# Fitting a helical minibinder to the aromatic face of a cold-shock domain

An exposed sheet of aromatic rings is an awkward thing to bind. A partner has to cover greasy, fairly flat side chains while accommodating the charged and polar groups around them. That is the problem posed by this bacterial cold-shock domain (CSD) protein, which faces the third and fourth helices of a 92-residue minibinder.

Target: MQRQKGVVSYFNERKGFGFLRDQEGRDVFVHFAEIQREGFQTLAPGEDVLFDYAEEGQGLRAVNVEVPQARPSLRRP

Starting binder: SEEELRRIRKMKRILERFLEGEEEDKEDAEEVEEEIEELPDTDNPDSLLQMLIDAAYDVAQQYLEGEIDYETLKRRFRAILNVLRDLEEELQ

Structure prediction before any mutation:
């Protein structure tokens, strides 16, 4: 299945939840336990993410949230 | 549990009433915040239900403090409401 694309719109690091904006303009709830990131399971506003909906067409909750690995940019000495 | 279902249903009613409104009114967001403050404390502060309640409170505060606009408030309440509905179905 193809992953969904979204952007982090809000994340409360203390309480461990936030919202993603999906490509349809909806807000999608995210629980910290769904964040697939080494170290701290947090997100920053503005980050691009990939995720799955917990239930298709309902629930508006994200699972398996990951931040795509940034590709190395061409360096300018 | 019966208490968890009662809290879910109370939160559903709070958010449903807000979302049924047709015009922006700050007093409606203040009412959501007040009703959440009146909920009894929970023995399960790390539950998904408590996180959804905390999220609704945070979103209302963000709107009242001018950090988000009314459309963002509605989108986030809609998301929370949908997850509450899913949680209710699991517990019935």

Every structure and binding verdict here is computed, not measured. Each step makes two mutations in the parent sequence, the best binder so far, and is judged against it. With the mutations paired, any explanation is an inference.

1. Swapped into the parent sequence, leucine in place of Arg75 and serine in place of Val83 impair predicted binding. On helix 4, Arg75 forms a salt bridge with the target's Asp27, and Val83 rests against the target's Arg61. Leucine has no charge to offer and serine little surface, so both contacts fade. The parent stays.

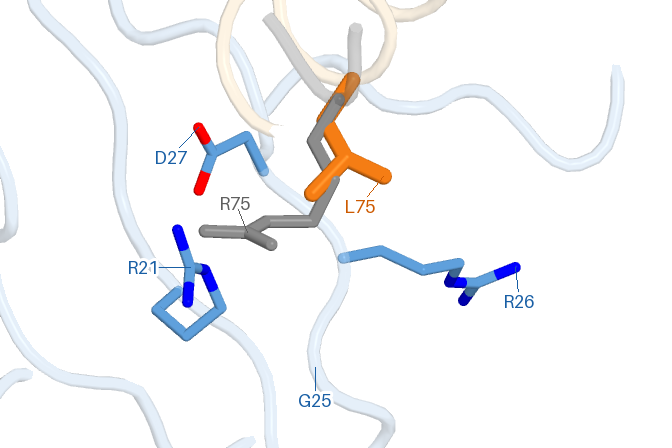
Leucine in place of Arg75 near the target's Arg21 and Asp27, with the old side chain gray, the new one orange and target residues blue. Here and below, any dashes link polar atoms that lie close in one sampled model; a bond that most other predictions lack is treated as absent in the text.

2. The predicted effect of asparagine in place of Leu48 and leucine in place of Ile80 is that binding gets neither stronger nor weaker. Leu80, on helix 4, keeps the target's Phe19 and also reaches its Phe29, while Asn48, on helix 3, gives up a glancing contact with that second ring. A gain may be cancelling a loss, and neither mutation is kept.

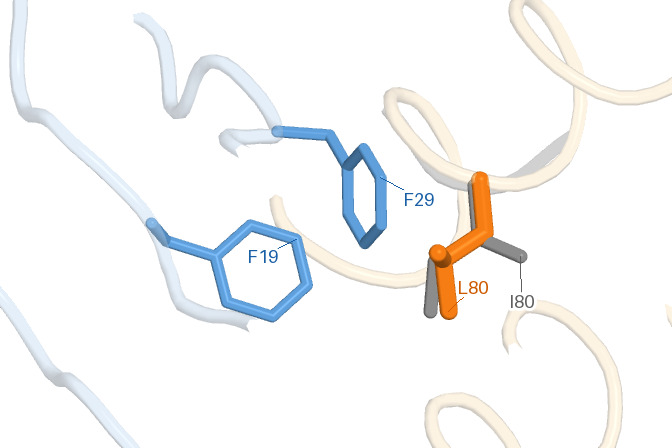
Leucine in place of Ile80, with the target's Phe19 and Phe29.

3. Following threonine in place of Ala55 and histidine in place of Arg76, predicted affinity decreases sharply. Thr55, on helix 3, touches the target's Phe19 as well as Phe17, but binder Asp58 loses its salt bridge to the target's Lys15. His76, on helix 4, trades a salt bridge with the target's Asp27 for hydrogen bonds and no longer reaches the target's Tyr10.

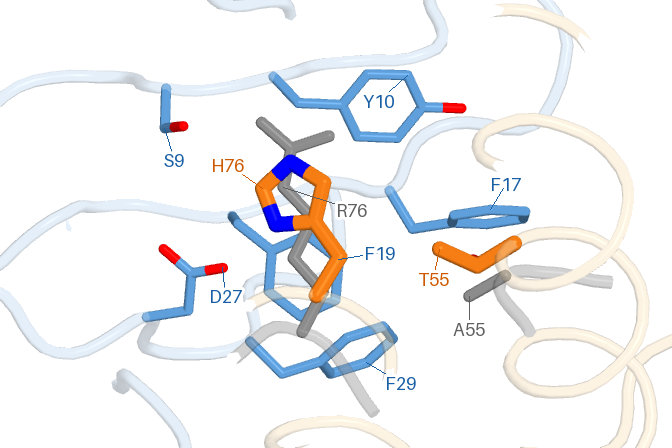
Histidine in place of Arg76 and threonine in place of Ala55, with the target's Tyr10, Phe17, Phe19 and Asp27.

4. The modelled effect of tyrosine in place of Val59 and alanine in place of Ile80 is strongly detrimental. Both original residues lie against the target's Phe19, one from each helix. Enlarging one and shrinking the other may spoil that fit, but the variant has no reliable placement from which to tell.

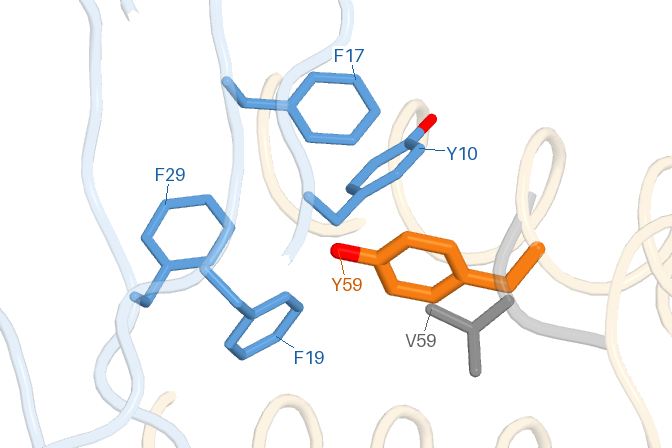
Tyrosine in place of Val59, with the target's Tyr10, Phe17 and Phe19.

5. Between the parent sequence and a variant with isoleucine in place of Val59 and histidine in place of Arg76, the better predicted binder is the parent. Ile59 meets the target's Phe19 just as valine does. His76 again gives up the target's Tyr10 and the salt bridge, making the shorter side chain the likelier culprit.

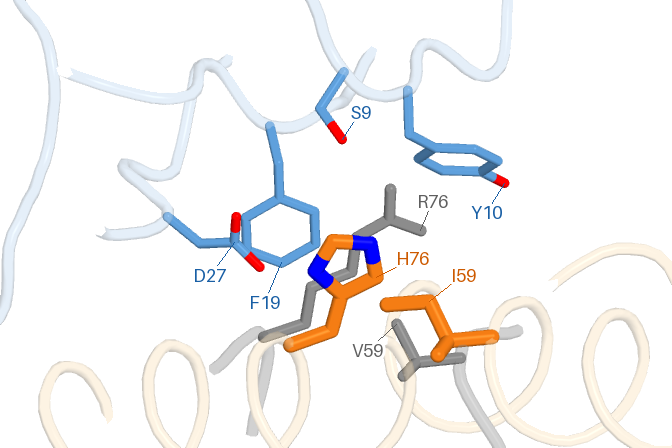
Histidine in place of Arg76 and isoleucine in place of Val59, with the target's Tyr10, Phe19 and Asp27.

6. With isoleucine in place of Arg75 and serine in place of Asp86, computed affinity falls. Ile75 still touches the target's Asp27 but cannot pair with its charge. Further along helix 4, Ser86 gains a hydrogen bond to the target's Glu56, apparently too little compensation.

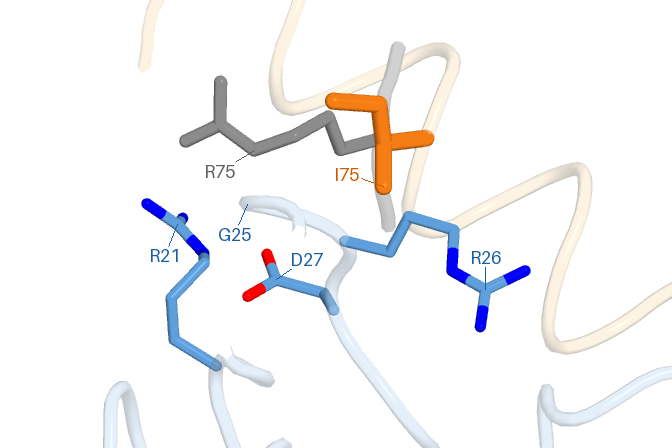
Isoleucine in place of Arg75, with the target's Arg21 and Asp27.

7. Putting tryptophan in place of Val83 and arginine in place of Asp86 severely impairs predicted binding. The original residues face the target loop running from Gln58 to Arg61. Two large side chains could crowd it, though the modelled complex is too uncertain to show this.

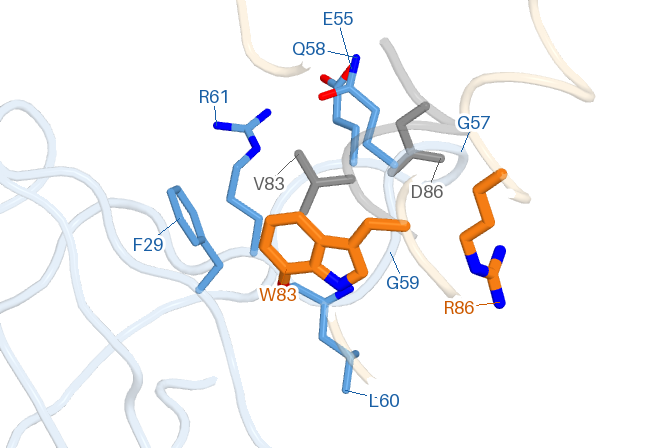
Tryptophan in place of Val83 and arginine in place of Asp86, with the target's Gln58, Gly59, Leu60 and Arg61.

8. With phenylalanine in place of Arg75 and tyrosine in place of Arg76, binding is predicted to get much weaker. Both salt bridges to the target's Asp27 vanish and the binder shifts. Tyr76 still meets the target's Tyr10, but binder Asp58 loses its polar links to the target's Asn12 and Lys15. The arginines may help hold the helices in register.

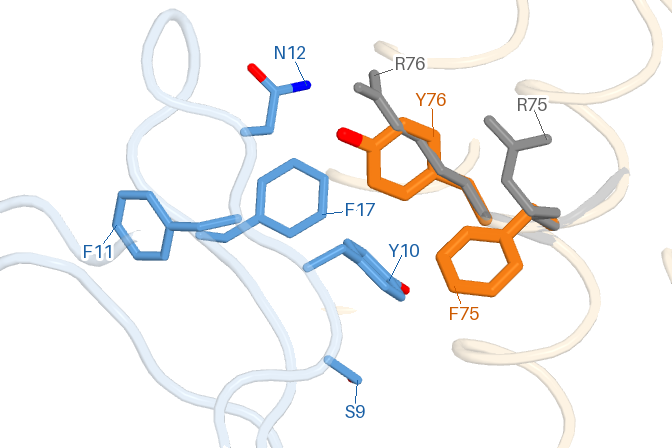
Tyrosine in place of Arg76 and phenylalanine in place of Arg75 near the target's Ser9 and Tyr10, with the old binder laid onto the new pose.

9. Following glutamine in place of Asp54 and tyrosine in place of Ile80, expected affinity decreases steeply. Asp54, on helix 3, only grazes the target's Lys15 and Phe17, whereas Ile80 sits on its Phe19. Tyrosine may be too bulky there, but no dependable pose emerges to confirm it.

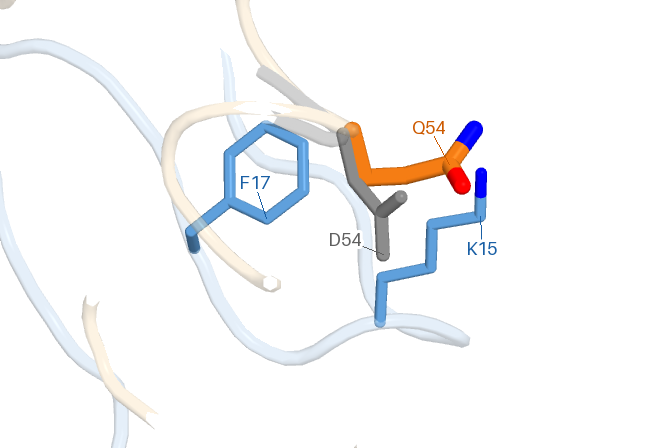
Glutamine in place of Asp54 near the target's Lys15 and Phe17, with the variant laid onto the earlier design's pose.

10. The predicted effect of alanine in place of Leu52 and serine in place of Asn82 is favorable. On helix 4, Asn82 simply leans on the target's Gly59, while Ser82 hydrogen-bonds to the backbone of the target's Leu60. Ala52, on helix 3, lets go of the target's Phe29, which binder Val83 now touches. Smaller side chains may let helix 4 settle closer. This variant becomes the parent sequence.

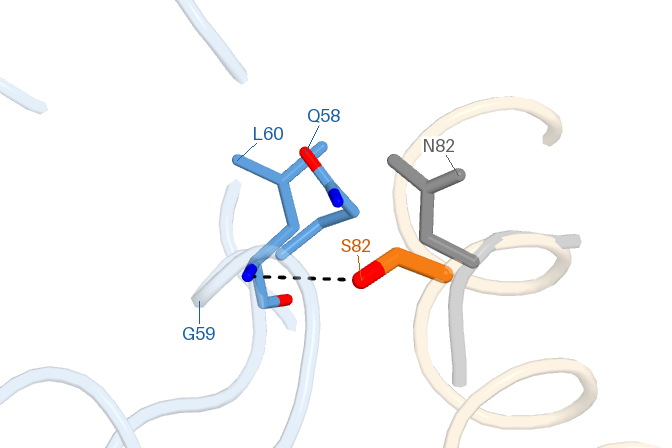
Serine in place of Asn82, with the target's Gly59 and Leu60.

11. Between the new parent and a variant with serine in place of Met51 and isoleucine in place of Arg76, the parent is predicted to bind far better. Ser51, on helix 3, exchanges packing on the target's Phe17, Phe29 and His31 for a hydrogen bond to that histidine. Ile76 keeps the target's Phe19 but loses Tyr10 and Asp27, probably for want of length and charge.

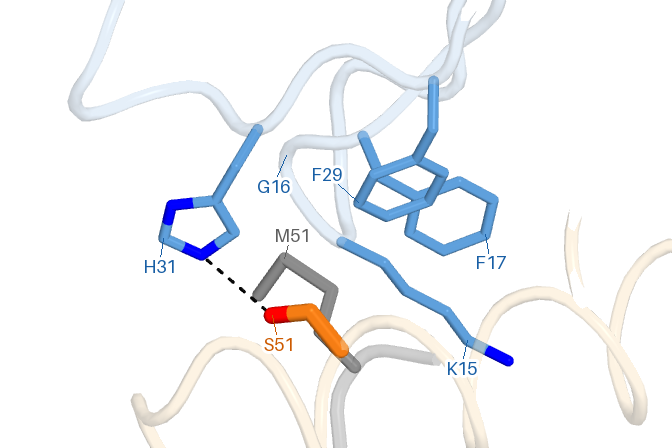
Serine in place of Met51, with the target's Phe17, Phe29 and His31.

12. With phenylalanine in place of Arg76 and glycine in place of Ser82, modelled affinity falls. Phe76 touches the same target residues as arginine but forms no salt bridge, and glycine lacks the hydroxyl that held the target's Leu60 backbone. Packing alone seems a poor substitute for these polar links.

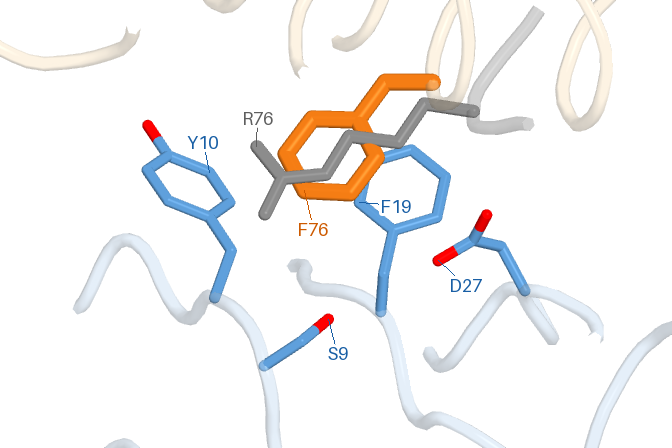
Phenylalanine in place of Arg76, with the target's Tyr10, Phe19 and Asp27.

13. Swapped into the parent sequence, serine in place of Val59 and leucine in place of Ile80 boost predicted binding. Ser59 largely withdraws from the target's Phe19, while Leu80 spans its Phe19 and Phe29. Binder Asp46, in a loop, gains a backbone hydrogen bond to the target's His31. Arg76 loses its salt bridge, so that bond is evidently dispensable here. Leu80 brought no net gain in step 2, suggesting that its surroundings matter. Both mutations are carried forward.

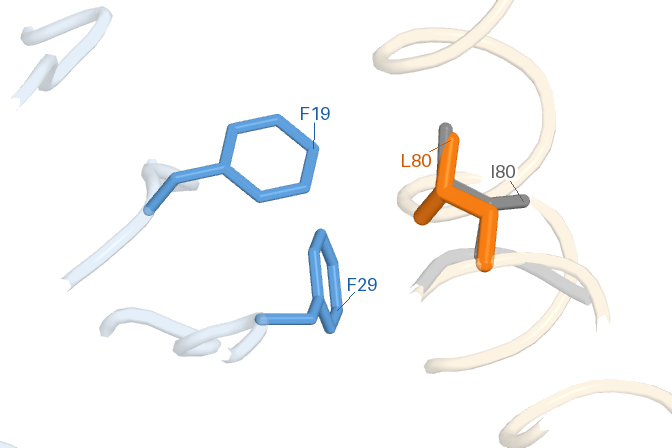
Leucine in place of Ile80, with the target's Phe19 and Phe29.

14. The predicted effect of histidine in place of Val83 and asparagine in place of Asp86 is that binding gets far weaker. His83 still touches the target's Arg61, and Asn86 exchanges hydrogen bonds to the target's loop backbone for others nearby. Farther away, binder Asp46 and Leu48 lose their holds, hinting that the larger ring nudges the binder out of place.

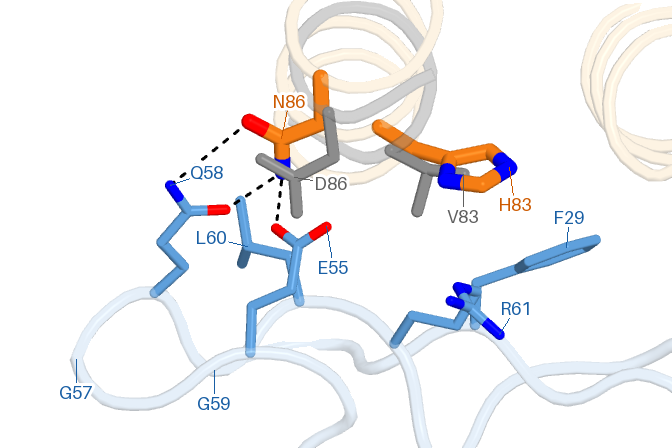
Asparagine in place of Asp86 and histidine in place of Val83, with the target's Glu55, Gln58, Gly59 and Arg61.

15. Following isoleucine in place of Asp46 and leucine in place of Ala55, computed affinity decreases markedly. The backbone hydrogen bond to the target's His31 disappears. Ala55 already touches the target's Phe17, Phe19 and Phe29, and although leucine adds Tyr10, its bulk may prop the helix away from the sheet.

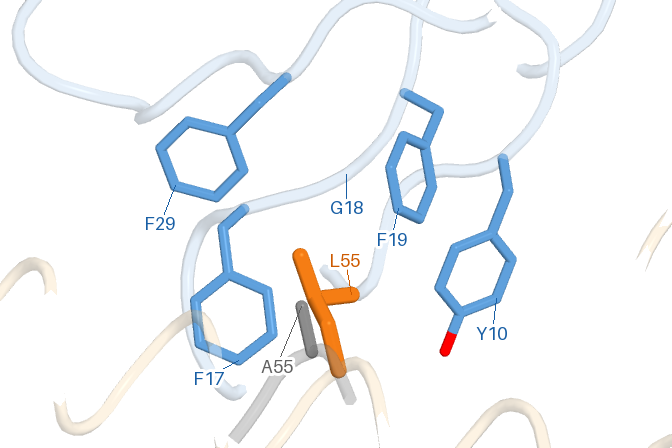
Leucine in place of Ala55, with the target's Tyr10, Phe17, Phe19 and Phe29.

16. The modelled effect of glutamate in place of Gly21 and alanine in place of Met51 is favorable. Binder position 21 lies in a loop and makes no lasting target contact either way. Ala51 leaves the target's His31 and Phe32 for its Phe17, and binder Val83 regains the target's Phe29. These contacts do not clearly explain the gain. The variant becomes the parent sequence.

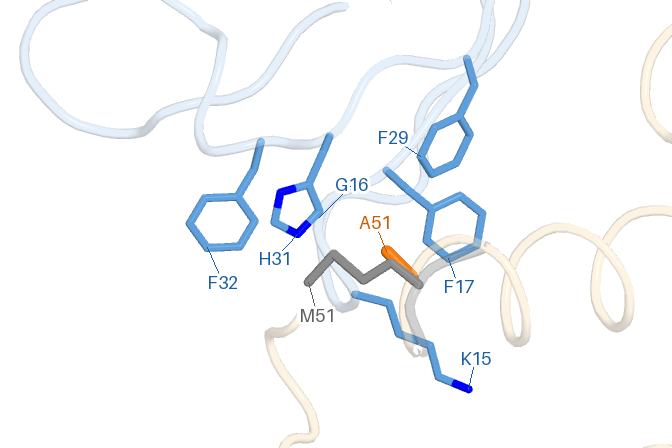
Alanine in place of Met51, with the target's Phe17, His31 and Phe32.

17. Between this parent and a variant with tyrosine in place of Ser59 and threonine in place of Ser82, the better predicted binder is the parent, by a wide margin. Tyr59 reaches the target's Tyr10, Phe17 and Phe19, but binder Ala55 and Leu80 lose Phe19, as though displaced. Thr82 has a hydroxyl yet misses serine's hydrogen bond to the target's Leu60.

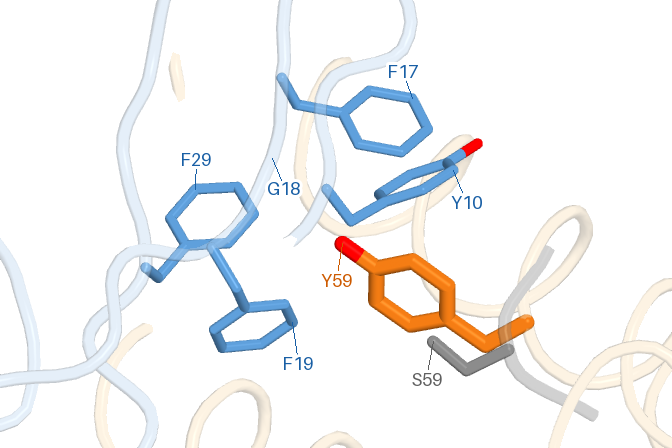
Tyrosine in place of Ser59, with the target's Tyr10, Phe17 and Phe19.

18. With leucine in place of Gln62 and phenylalanine in place of Leu80, expected affinity falls a long way. Leu62, on helix 3, still meets the target's Tyr10, and Phe80 still meets its Phe19 and Phe29. Binder Ala55 loses the target's Phe19, which suggests crowding, but the contacts say little about so large a drop.

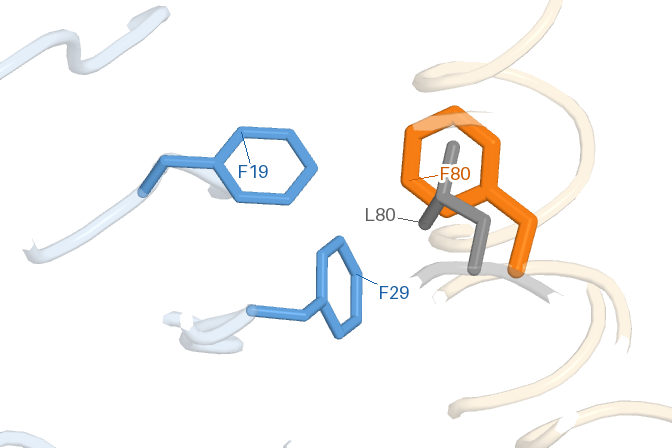
Phenylalanine in place of Leu80, with the target's Phe19 and Phe29.

19. Putting methionine in place of Ala55 and arginine in place of Asp86 greatly impairs predicted binding, and the variant cannot be placed reliably. Methionine may overfill alanine's niche among the target's phenylalanines. However, Arg86, at a position bordering the target's Gly59, also featured in the large loss of step 7, so either could be responsible.

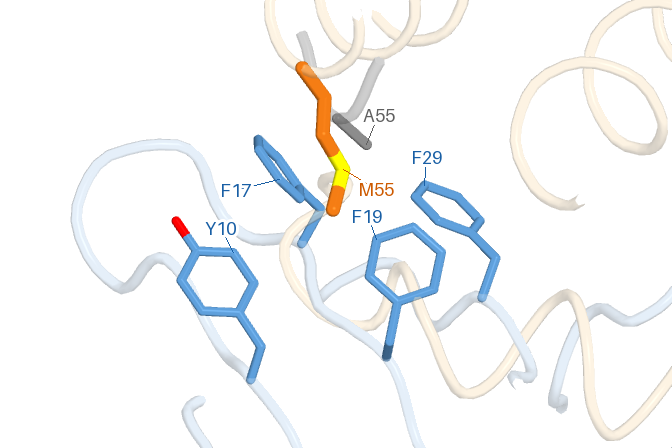
Methionine in place of Ala55 near the target's Phe17, Phe19 and Phe29, with the variant laid onto the earlier design's pose.

The best design is the variant from step 16, which also carries the mutations from steps 10 and 13. Its interface is modelled with confidence, and it is predicted to bind far better than the starting sequence.

Final binder: SEEELRRIRKMKRILERFLEEEEEDKEDAEEVEEEIEELPDTDNPDSLLQAAIDAAYDSAQQYLEGEIDYETLKRRFRALLSVLRDLEEELQ

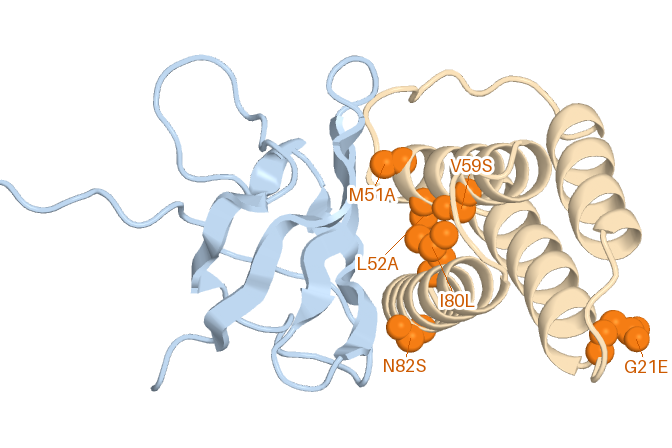
The whole final complex, with the target pale blue, the binder pale orange and side chains that differ from the start as orange spheres.

The predictions favor covering the target's Phe17, Phe19 and Phe29 with modest side chains: alanine at binder positions 51 and 55 and leucine at 48 and 80, with small residues at 52 and 59 alongside. Val83 suits the space by the target's Phe29 and Arg61.

Around that core, they favor well-placed polar groups. Binder Arg75 pairs with the target's Asp27, and Arg76 stretches across its Tyr10 and Phe19. Binder Asp58 hydrogen-bonds to the target's Tyr10 and Asn12, Ser82 to its Leu60 backbone, and Asp46, through a backbone bond, to its His31.

The changes to avoid, with the caveat that each was tried alongside another, are replacing either arginine or Asp86, enlarging Ala55, and putting aromatic rings at 59, 80 or 83. In these models, the target's aromatic face is better served by a close fit than by more rings.